User: How does a binder grip a greasy patch surrounded by charge? The site on my target, UniProt A7TQS6, has aromatic and aliphatic side chains ringed by many acids and a couple of lysines.

Target: MNEDGSVCNKILIAFQDNDQIANLKESVLGEVFRLDKANTNHDENIIKGLTWSTKYYEVRYDLYVDTFDDFEEWCKDLISSEYDDLREVLSGIIVIDSYTMEKDKIDQNKLLGQLGSVLQDKFFVFMNTNKDISQDVIDELNDDNSMQLTSDSGNSVEIINYHNVSNLKLNQYNEKIGFERVREIIDTCEWSGGHRVQTVEAKADSTDVDLESVFNRLKEARLKYLEIEDEDEREQFALEISNEFAEFLQ

Starting minibinder: MSTEELMEELQRLYEEARSTDDPEKFRELLERMLELAQEAMEQVPEGLSEEERESYRRAMERLIKMIQRAIDAVDNGDLKRARRLLMWIEILMDLYHQLF

In silico complex, binder last:
């Protein structure tokens, strides 16, 4: 639990149980969360007291490592109203499984859309292990998923290829892919209880306004805004941020 | 037993349940967790507002239902589902301990 009394941040990461699961766990936990065999036991389901750090903030979180046999069963449980509190406490969800373009018993993409619709400001990543799905197809799927999301709530799944078969750094839209994209999503997710690292010093350096620095400050401000539970404090913070941006843009 | 003592015992039972390979012992531990969650629902912590008391009861009802689902999964022979639900139960236990 955070020292300020807020609920500790939690990430759920779930692997389809297959003969590659040990290798997938090692790779994903290592690349995304910087957890290697020397520092953690990758067989643990619960890894508590982790720190997520960026240039602008630090936050504490717990990582919950799940496994499942059947994506349909797993997903339908998590969607049901009986698990509202579970979904609410999570900062986000990562699923590692093979994406299929062909229906088996139920449309996998429809299930991903349904789960995304009940994950408001929570990130939702599907790491696809199917080597036969090209980055261009992934890009189209993500575009379609984003367009089908209602404009007033929910979050669309982002499908990210685990394998970089084409050895690319960026997709056709010059966006990050693979593990770098997963980390980017977590960098910008809605944490609670985060601590600024360098934002106080940014106001003291007024000789040059860097547009990239302004965008990073906006991202950090959105994260901190979501941390604030008291409605009056939240409104005052939004006012302060609006004034700060007015100063930078003038 | 205080709410804090109940939550500590629930955590201990969770650790024992996650570590056993014996389905009968696993089910027994889930039954003991169910009993503690039911006791926790009847032992509403002091100092809660009227709204907080209602939230506490709803939380304990959800916890109880999830433990019952895990027991049902064991009874249906679906031990993998039961163990997944056990981990989700721990997430809720941690949340509710901090809220109340």
């Amino acid at each position: 639990m955070n020292e300020d009394g807020s609920v500790c941040n939690k990430i759920l990461i779930a692997f389809q149980d297959n003969d590659q699961i040990a290798n997938l766990k090692e790779s994903v936990l290592g690349e995304v969360f910087r957890l290697d065999k020397a520092n953690t036991n990758h067989d643990e389901n619960i890894i508590k007291g982790l720190t997520w750090s960026t240039k602008y903030y630090e936050v504490r979180y717990d990582l919950y490592v799940d496994t499942f046999d059947d994506f349909e069963e797993w997903c339908k449980d998590l969607i049901s109203s009986e698990y509202d509190d579970l979904r609410e406490v999570l900062s986000g969800i990562i699923v590692i499984d093979s994406y299929t373009m062909e229906k088996d018993k139920i449309d996998q993409n429809k299930l991903l859309g349904q789960l995304g619709s009940v994950l408001q400001d929570k990130f939702f990543v599907f790491m696809n292990t199917n080597k036969d799905i090209s980055q261009d197809v992934i890009d189209e799927l993500n575009d379609d998923n984003s367009m089908q999301l209602t404009s007033d709530s929910g979050n669309s799944v982002e499908i990210i290829n685990y394998h970089n078969v084409s050895n690319l750094k960026l997709n056709q839209y010059n966006e990050k892919i693979g593990f770098e994209r997963v980390r980017e999503i977590i960098d910008t997710c809605e944490w609670s209880g985060g601590h600024r690292v360098q934002t106080v010093e940014a106001k003291a350096d007024s000789t040059d306004v860097d547009l990239e620095s302004v965008f990073n400050r906006l991202k950090e401000a959105r994260l901190k805004y979501l941390e604030i539970e008291d409605e009056d404090e939240r409104e005052q913070f939004a006012l302060e941020i609006s004034n700060e941006f007015a100063e930078f843009l003038q | 037993m205080s709410t804090e003592e109940l939550m500590e015992e629930l955590q201990r039972l969770y650790e024992e349940a996650r570590s056993t390979d014996d389905p009968e012992k696993f089910r027994e531990l889930l039954e003991r967790m169910l009993e503690l969650a039911q006791e926790a629902m009847e032992q509403v912590p002091e100092g809660l507002s009227e709204e907080e008391r209602e939230s506490y009861r709803r939380a304990m009802e959800r916890l109880i239902k999830m433990i019952q689902r895990a027991i049902d999964a064991v009874d249906n022979g679906d031990l993998k589902r039961a163990r997944r639900l056990l981990m989700w139960i721990e997430i809720l236990m941690d949340l509710y301990h901090q809220l109340f």

Reply: It has to cover the nonpolar center while giving the rim polar partners. Here the binder's helix 4 lays M87, W88, I91 and L95 across the patch, with helices 1 and 3 reaching the edges. All the structures and outcomes I describe are computed predictions, not laboratory measurements.

User: What does K80→R do? This helix 4 lysine forms salt bridges with target D17 and D69.

Reply: The predicted effect is neutral. Arginine bridges the same acids, so either cation seems to serve in this setting. The starting design remains the incumbent, the best so far and the base for the next variant.

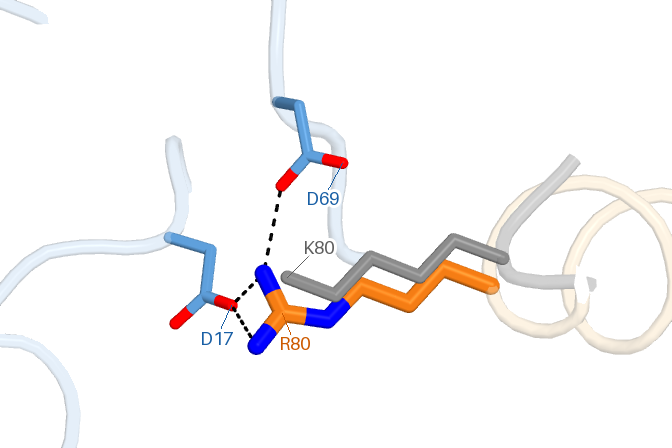
K80→R beside target D17 and D69, with the old side chain gray, the new one orange and target residues blue. Each close-up shows one of several predicted models, with close polar atoms joined by dashes; a bond that most other predictions lack is treated as absent in the text.

User: And L85→F, where helix 4 rests against target Y83?

Reply: The calculation disfavors it, so leucine stays. Phenylalanine still meets Y83, but binder M66 loses its contact with that tyrosine. The larger ring may displace its neighbor.

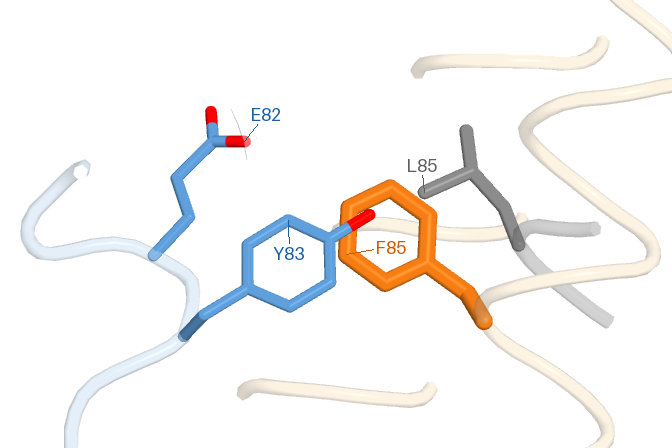
L85→F with target E82 and Y83.

User: Suppose M66→F, at helix 3's contact with target Y83, accompanies K80→R at target D17 and D69.

Reply: The prediction is essentially unchanged, and neither is kept. F66 reaches target L86 as well as Y83, and R80 retains both bridges. Helix 1 loses contacts, however, which may offset the added packing.

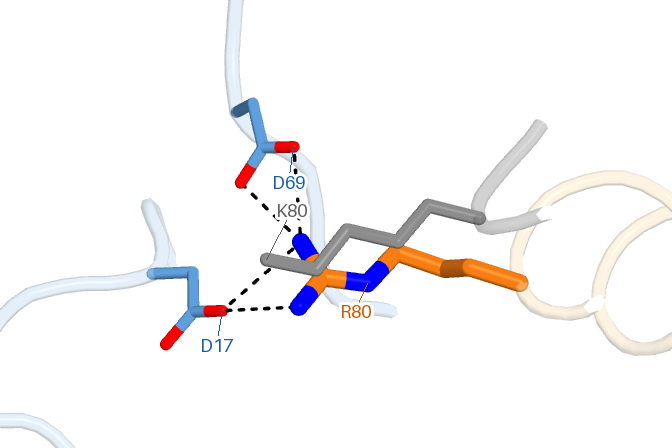
K80→R with target D17 and D69.

User: What about R18→Y in helix 1? The arginine pairs with target E44 and hydrogen-bonds to N45.

Reply: This variant is predicted to bind more tightly and becomes the incumbent. Tyrosine lies against target N45 and hydrogen-bonds to the backbone of D43. A ring with a polar tip may fit this loop better than a flexible cation, whose exposed salt bridge competes with water.

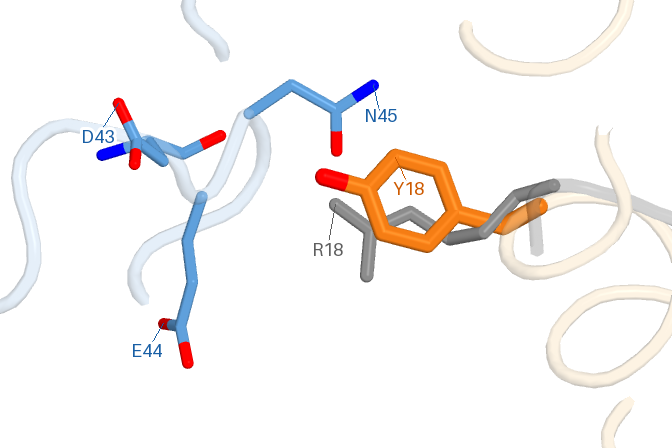
R18→Y with target D43, E44 and N45.

User: With Y18 in place, how does M66→F fare alone? The methionine still touches target Y83.

Reply: It is predicted to destabilize the complex and is dropped. F66 contacts target E82 and Y83, while binder Y14 and Y18 lose their packing against target I46 and N45. Bulk on one edge of the interface may loosen the other.

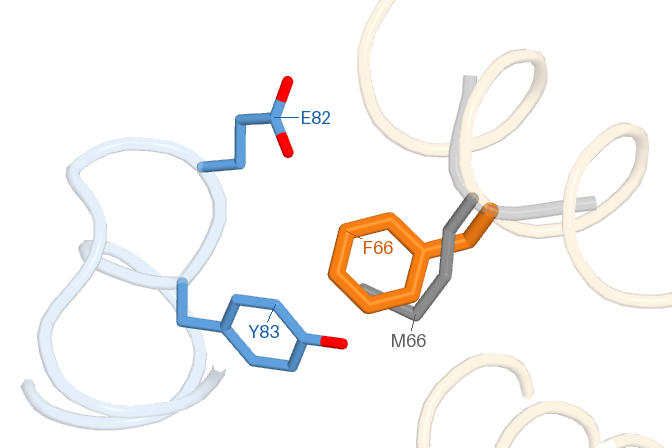
M66→F with target E82 and Y83.

User: Helix 4's D94 bridges target K10 and K48, close to the like charge of D62. What comes of D94→E?

Reply: The calculation shows no real preference, so aspartate remains. Glutamate reaches target M1 and V7 but keeps both bridges and the acidic neighbor, which probably leaves the electrostatic balance similar.

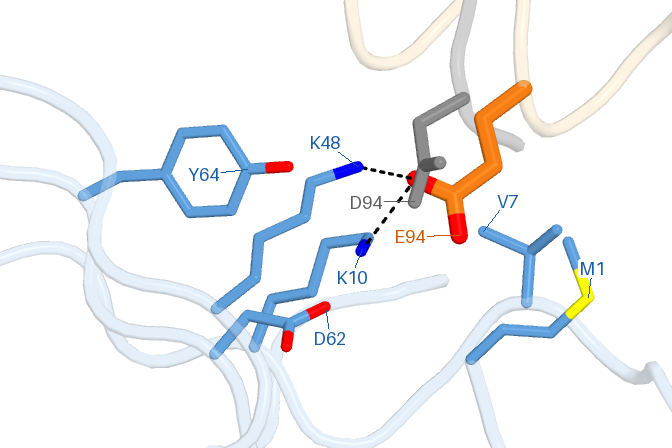
D94→E with target M1, V7, K10, K48, D62 and Y64.

User: What does K80→R do on this incumbent, where the lysine still pairs with target D17 and D69?

Reply: The predicted effect is strongly negative, and lysine stays. Both bridges survive, so the local contacts don't explain it. Elsewhere, binder R84 and M87 lose packing, and binder E15 and E51 approach target D43 and E227, acid against acid. That suggests a shifted binding pose, rather than a simple objection to arginine, which is neutral in the starting design.

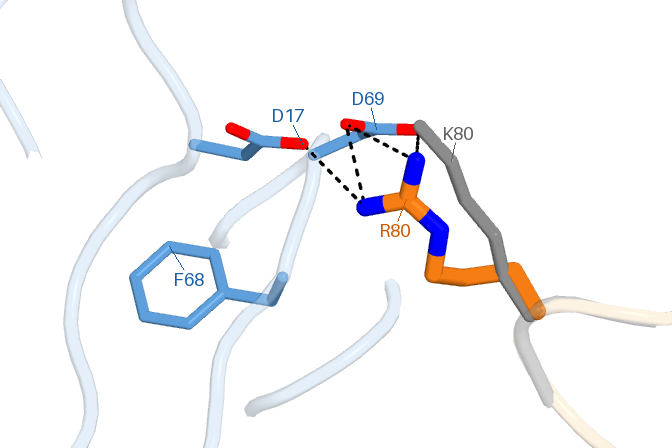
K80→R with target D17, F68 and D69, the old binder superimposed on the new pose.

User: And Y14→W, where helix 1 leans on target I46?

Reply: It is slightly favored by the calculation, and W14 joins Y18 in the incumbent. Tryptophan touches the same isoleucine, perhaps covering it better with its broader ring, although binder Y18 loses its packing against target N45.

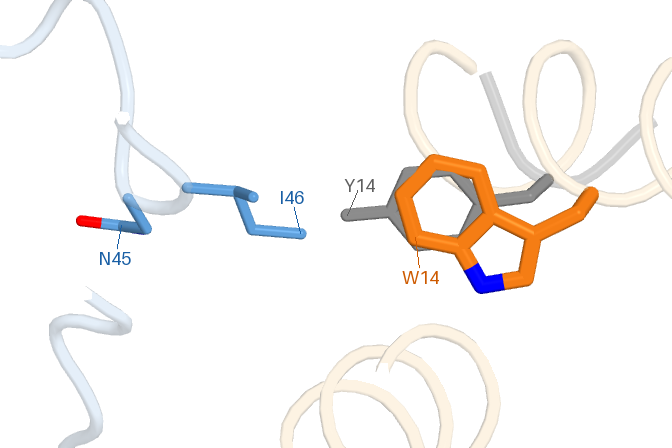
Y14→W with target N45 and I46.

User: L95 in helix 4 sits against target V7 and V89. How about L95→I?

Reply: That variant is predicted to bind more weakly and is set aside. Isoleucine keeps V89 but loses V7, and binder W88 loses its hydrogen bond to target D66 and its contact with W74. Branching nearer the backbone may fit poorly among the present neighbors.

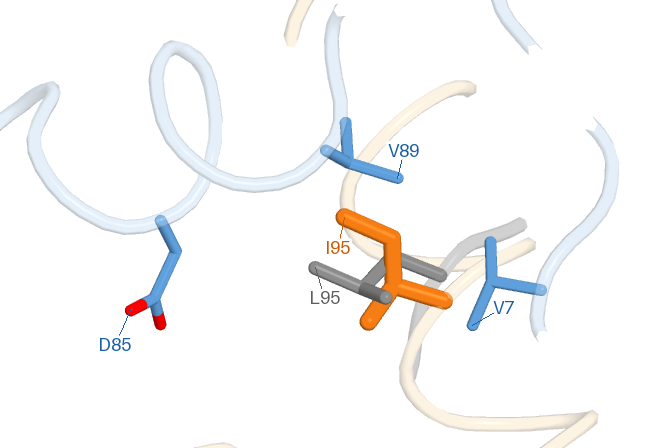
L95→I with target V7, D85 and V89.

User: What if W14→D, at the contact with target I46, comes with K80→H, at the bridges to target D17 and D69?

Reply: The pair is disfavored by the calculation, so the incumbent stands. D14 makes no lasting target contact, and H80 offers hydrogen bonds in place of salt bridges. Lost nonpolar cover and lost charge pairing are both plausible costs, but this variant cannot separate them.

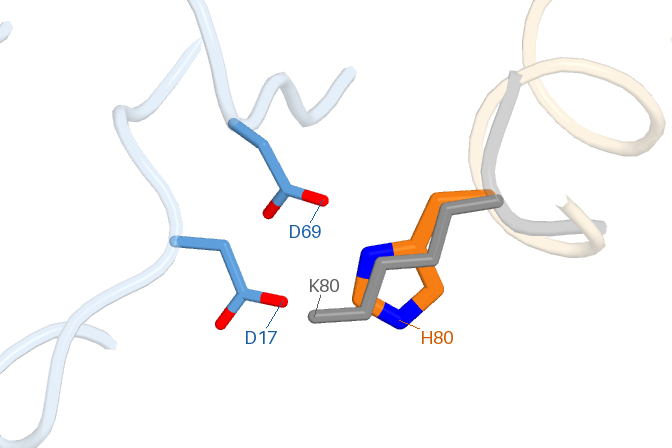
K80→H with target D17 and D69.

User: Consider M7→L, P45→E, I91→L and D94→E together. Binder M7 in helix 1 and P45 in a loop have no steady target partner. I91 touches target K10, Y64 and L86, and D94 bridges K10 and K48.

Reply: The combination is predicted to destabilize the complex, and none of it carries forward. L7 and E45 remain uninvolved, L91 keeps the same partners, and E94 adds a hydrogen bond to target Y64. Binder R84 and W88 lose polar links to target D77 and D66, which may contribute, though no single substitution can be blamed.

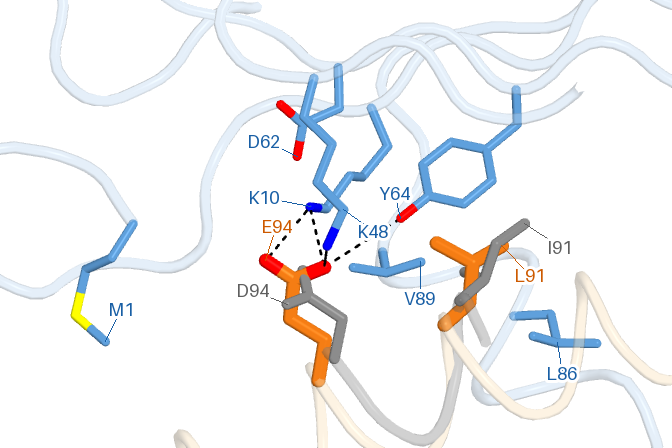
D94→E and I91→L with target M1, K10, K48, D62, Y64, L86 and V89.

User: What about R58→E, at a helix 3 position with no regular target contact, plus K80→R at target D17 and D69?

Reply: The predicted effect is slightly negative, so both are dropped. E58 finds no partner, R80 keeps its bridges, and binder R84 trades a bridge to target D77 for one to D66. Extra negative charge may be unwelcome near an acidic site, but the contacts give no clear cause.

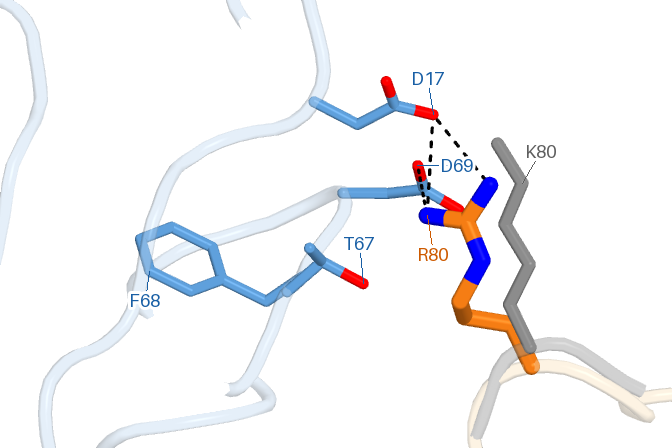
K80→R with target D17, T67, F68 and D69.

User: Take E15→R, M66→F, I91→L, D94→E and L95→I together. Binder E15 in helix 1 has no steady contact. On the target, Y83 meets M66; K10, Y64 and L86 meet I91; K10 and K48 meet D94; and V7 and V89 meet L95.

Reply: This set is predicted to stabilize the complex slightly and becomes the incumbent. R15 has no lasting partner. F66 and I95 each add target L86, L91 adds V89, and E94 adds V7 while keeping its bridges. Since M66→F and L95→I are each disfavored alone, the side chains may fit better as a group. R15 might also help through long-range attraction, but the credit cannot be divided.

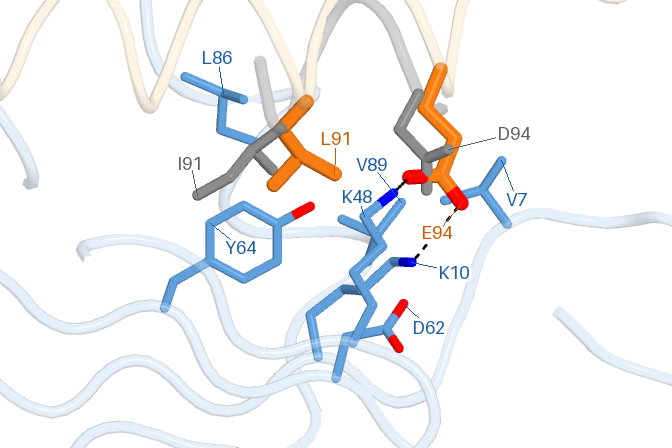
D94→E and I91→L with target V7, K10, K48, D62, Y64, L86 and V89.

User: And R62→K in helix 3? The arginine bridges target D85, lies against E82 and hydrogen-bonds to its backbone.

Reply: The calculation rates the two about equally, and arginine is retained. Lysine reproduces those contacts, suggesting that a long cation is enough here.

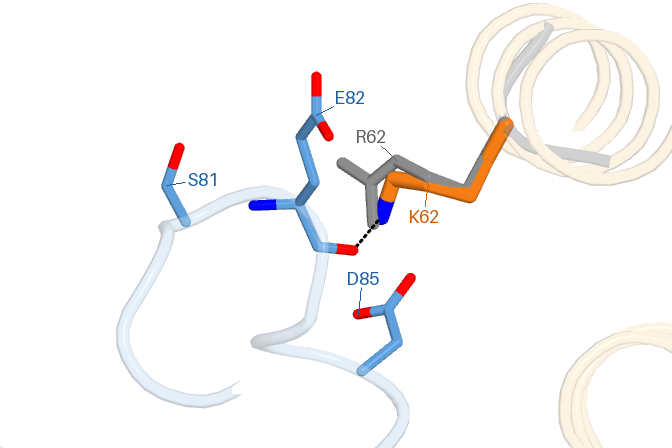
R62→K with target S81, E82 and D85.

User: Which design comes out best overall?

Reply: The one carrying Y14→W, E15→R, R18→Y, M66→F, I91→L, D94→E and L95→I. The calculation strongly favors it over the start and models its interface with confidence.

Final sequence: MSTEELMEELQRLWREAYSTDDPEKFRELLERMLELAQEAMEQVPEGLSEEERESYRRAMERLIKFIQRAIDAVDNGDLKRARRLLMWIELLMEIYHQLF

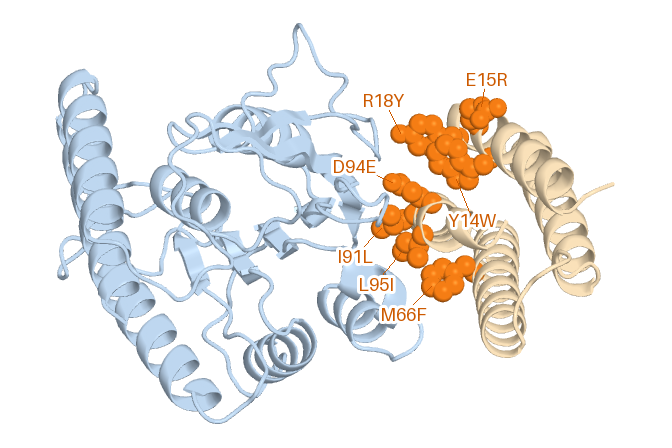
The whole final complex, with the target pale blue, the binder pale orange and side chains that differ from the start as orange spheres.

User: So what does this target want from a binder?

Reply: The predictions favor a nonpolar face on helix 4, with M87, W88, L91, L92 and I95 covering the patch around target Y64, Y83, L86 and V89. Complementary charges surround it: binder cations at 62, 65, 69, 80, 81 and 84 meet the acidic rim, while acids at 90 and 94 meet the target's lysines. Many of these positions are never varied, so their roles rest on modelled contacts alone.

The clearest single predicted gain is tyrosine at binder position 18, against the target's D43 to I46 loop, with a smaller one from tryptophan at 14. The calculation favors keeping lysine at 80 and leucine over phenylalanine at 85. It argues against introducing F66 or I95 alone, as they are favored only within a broader set of substitutions.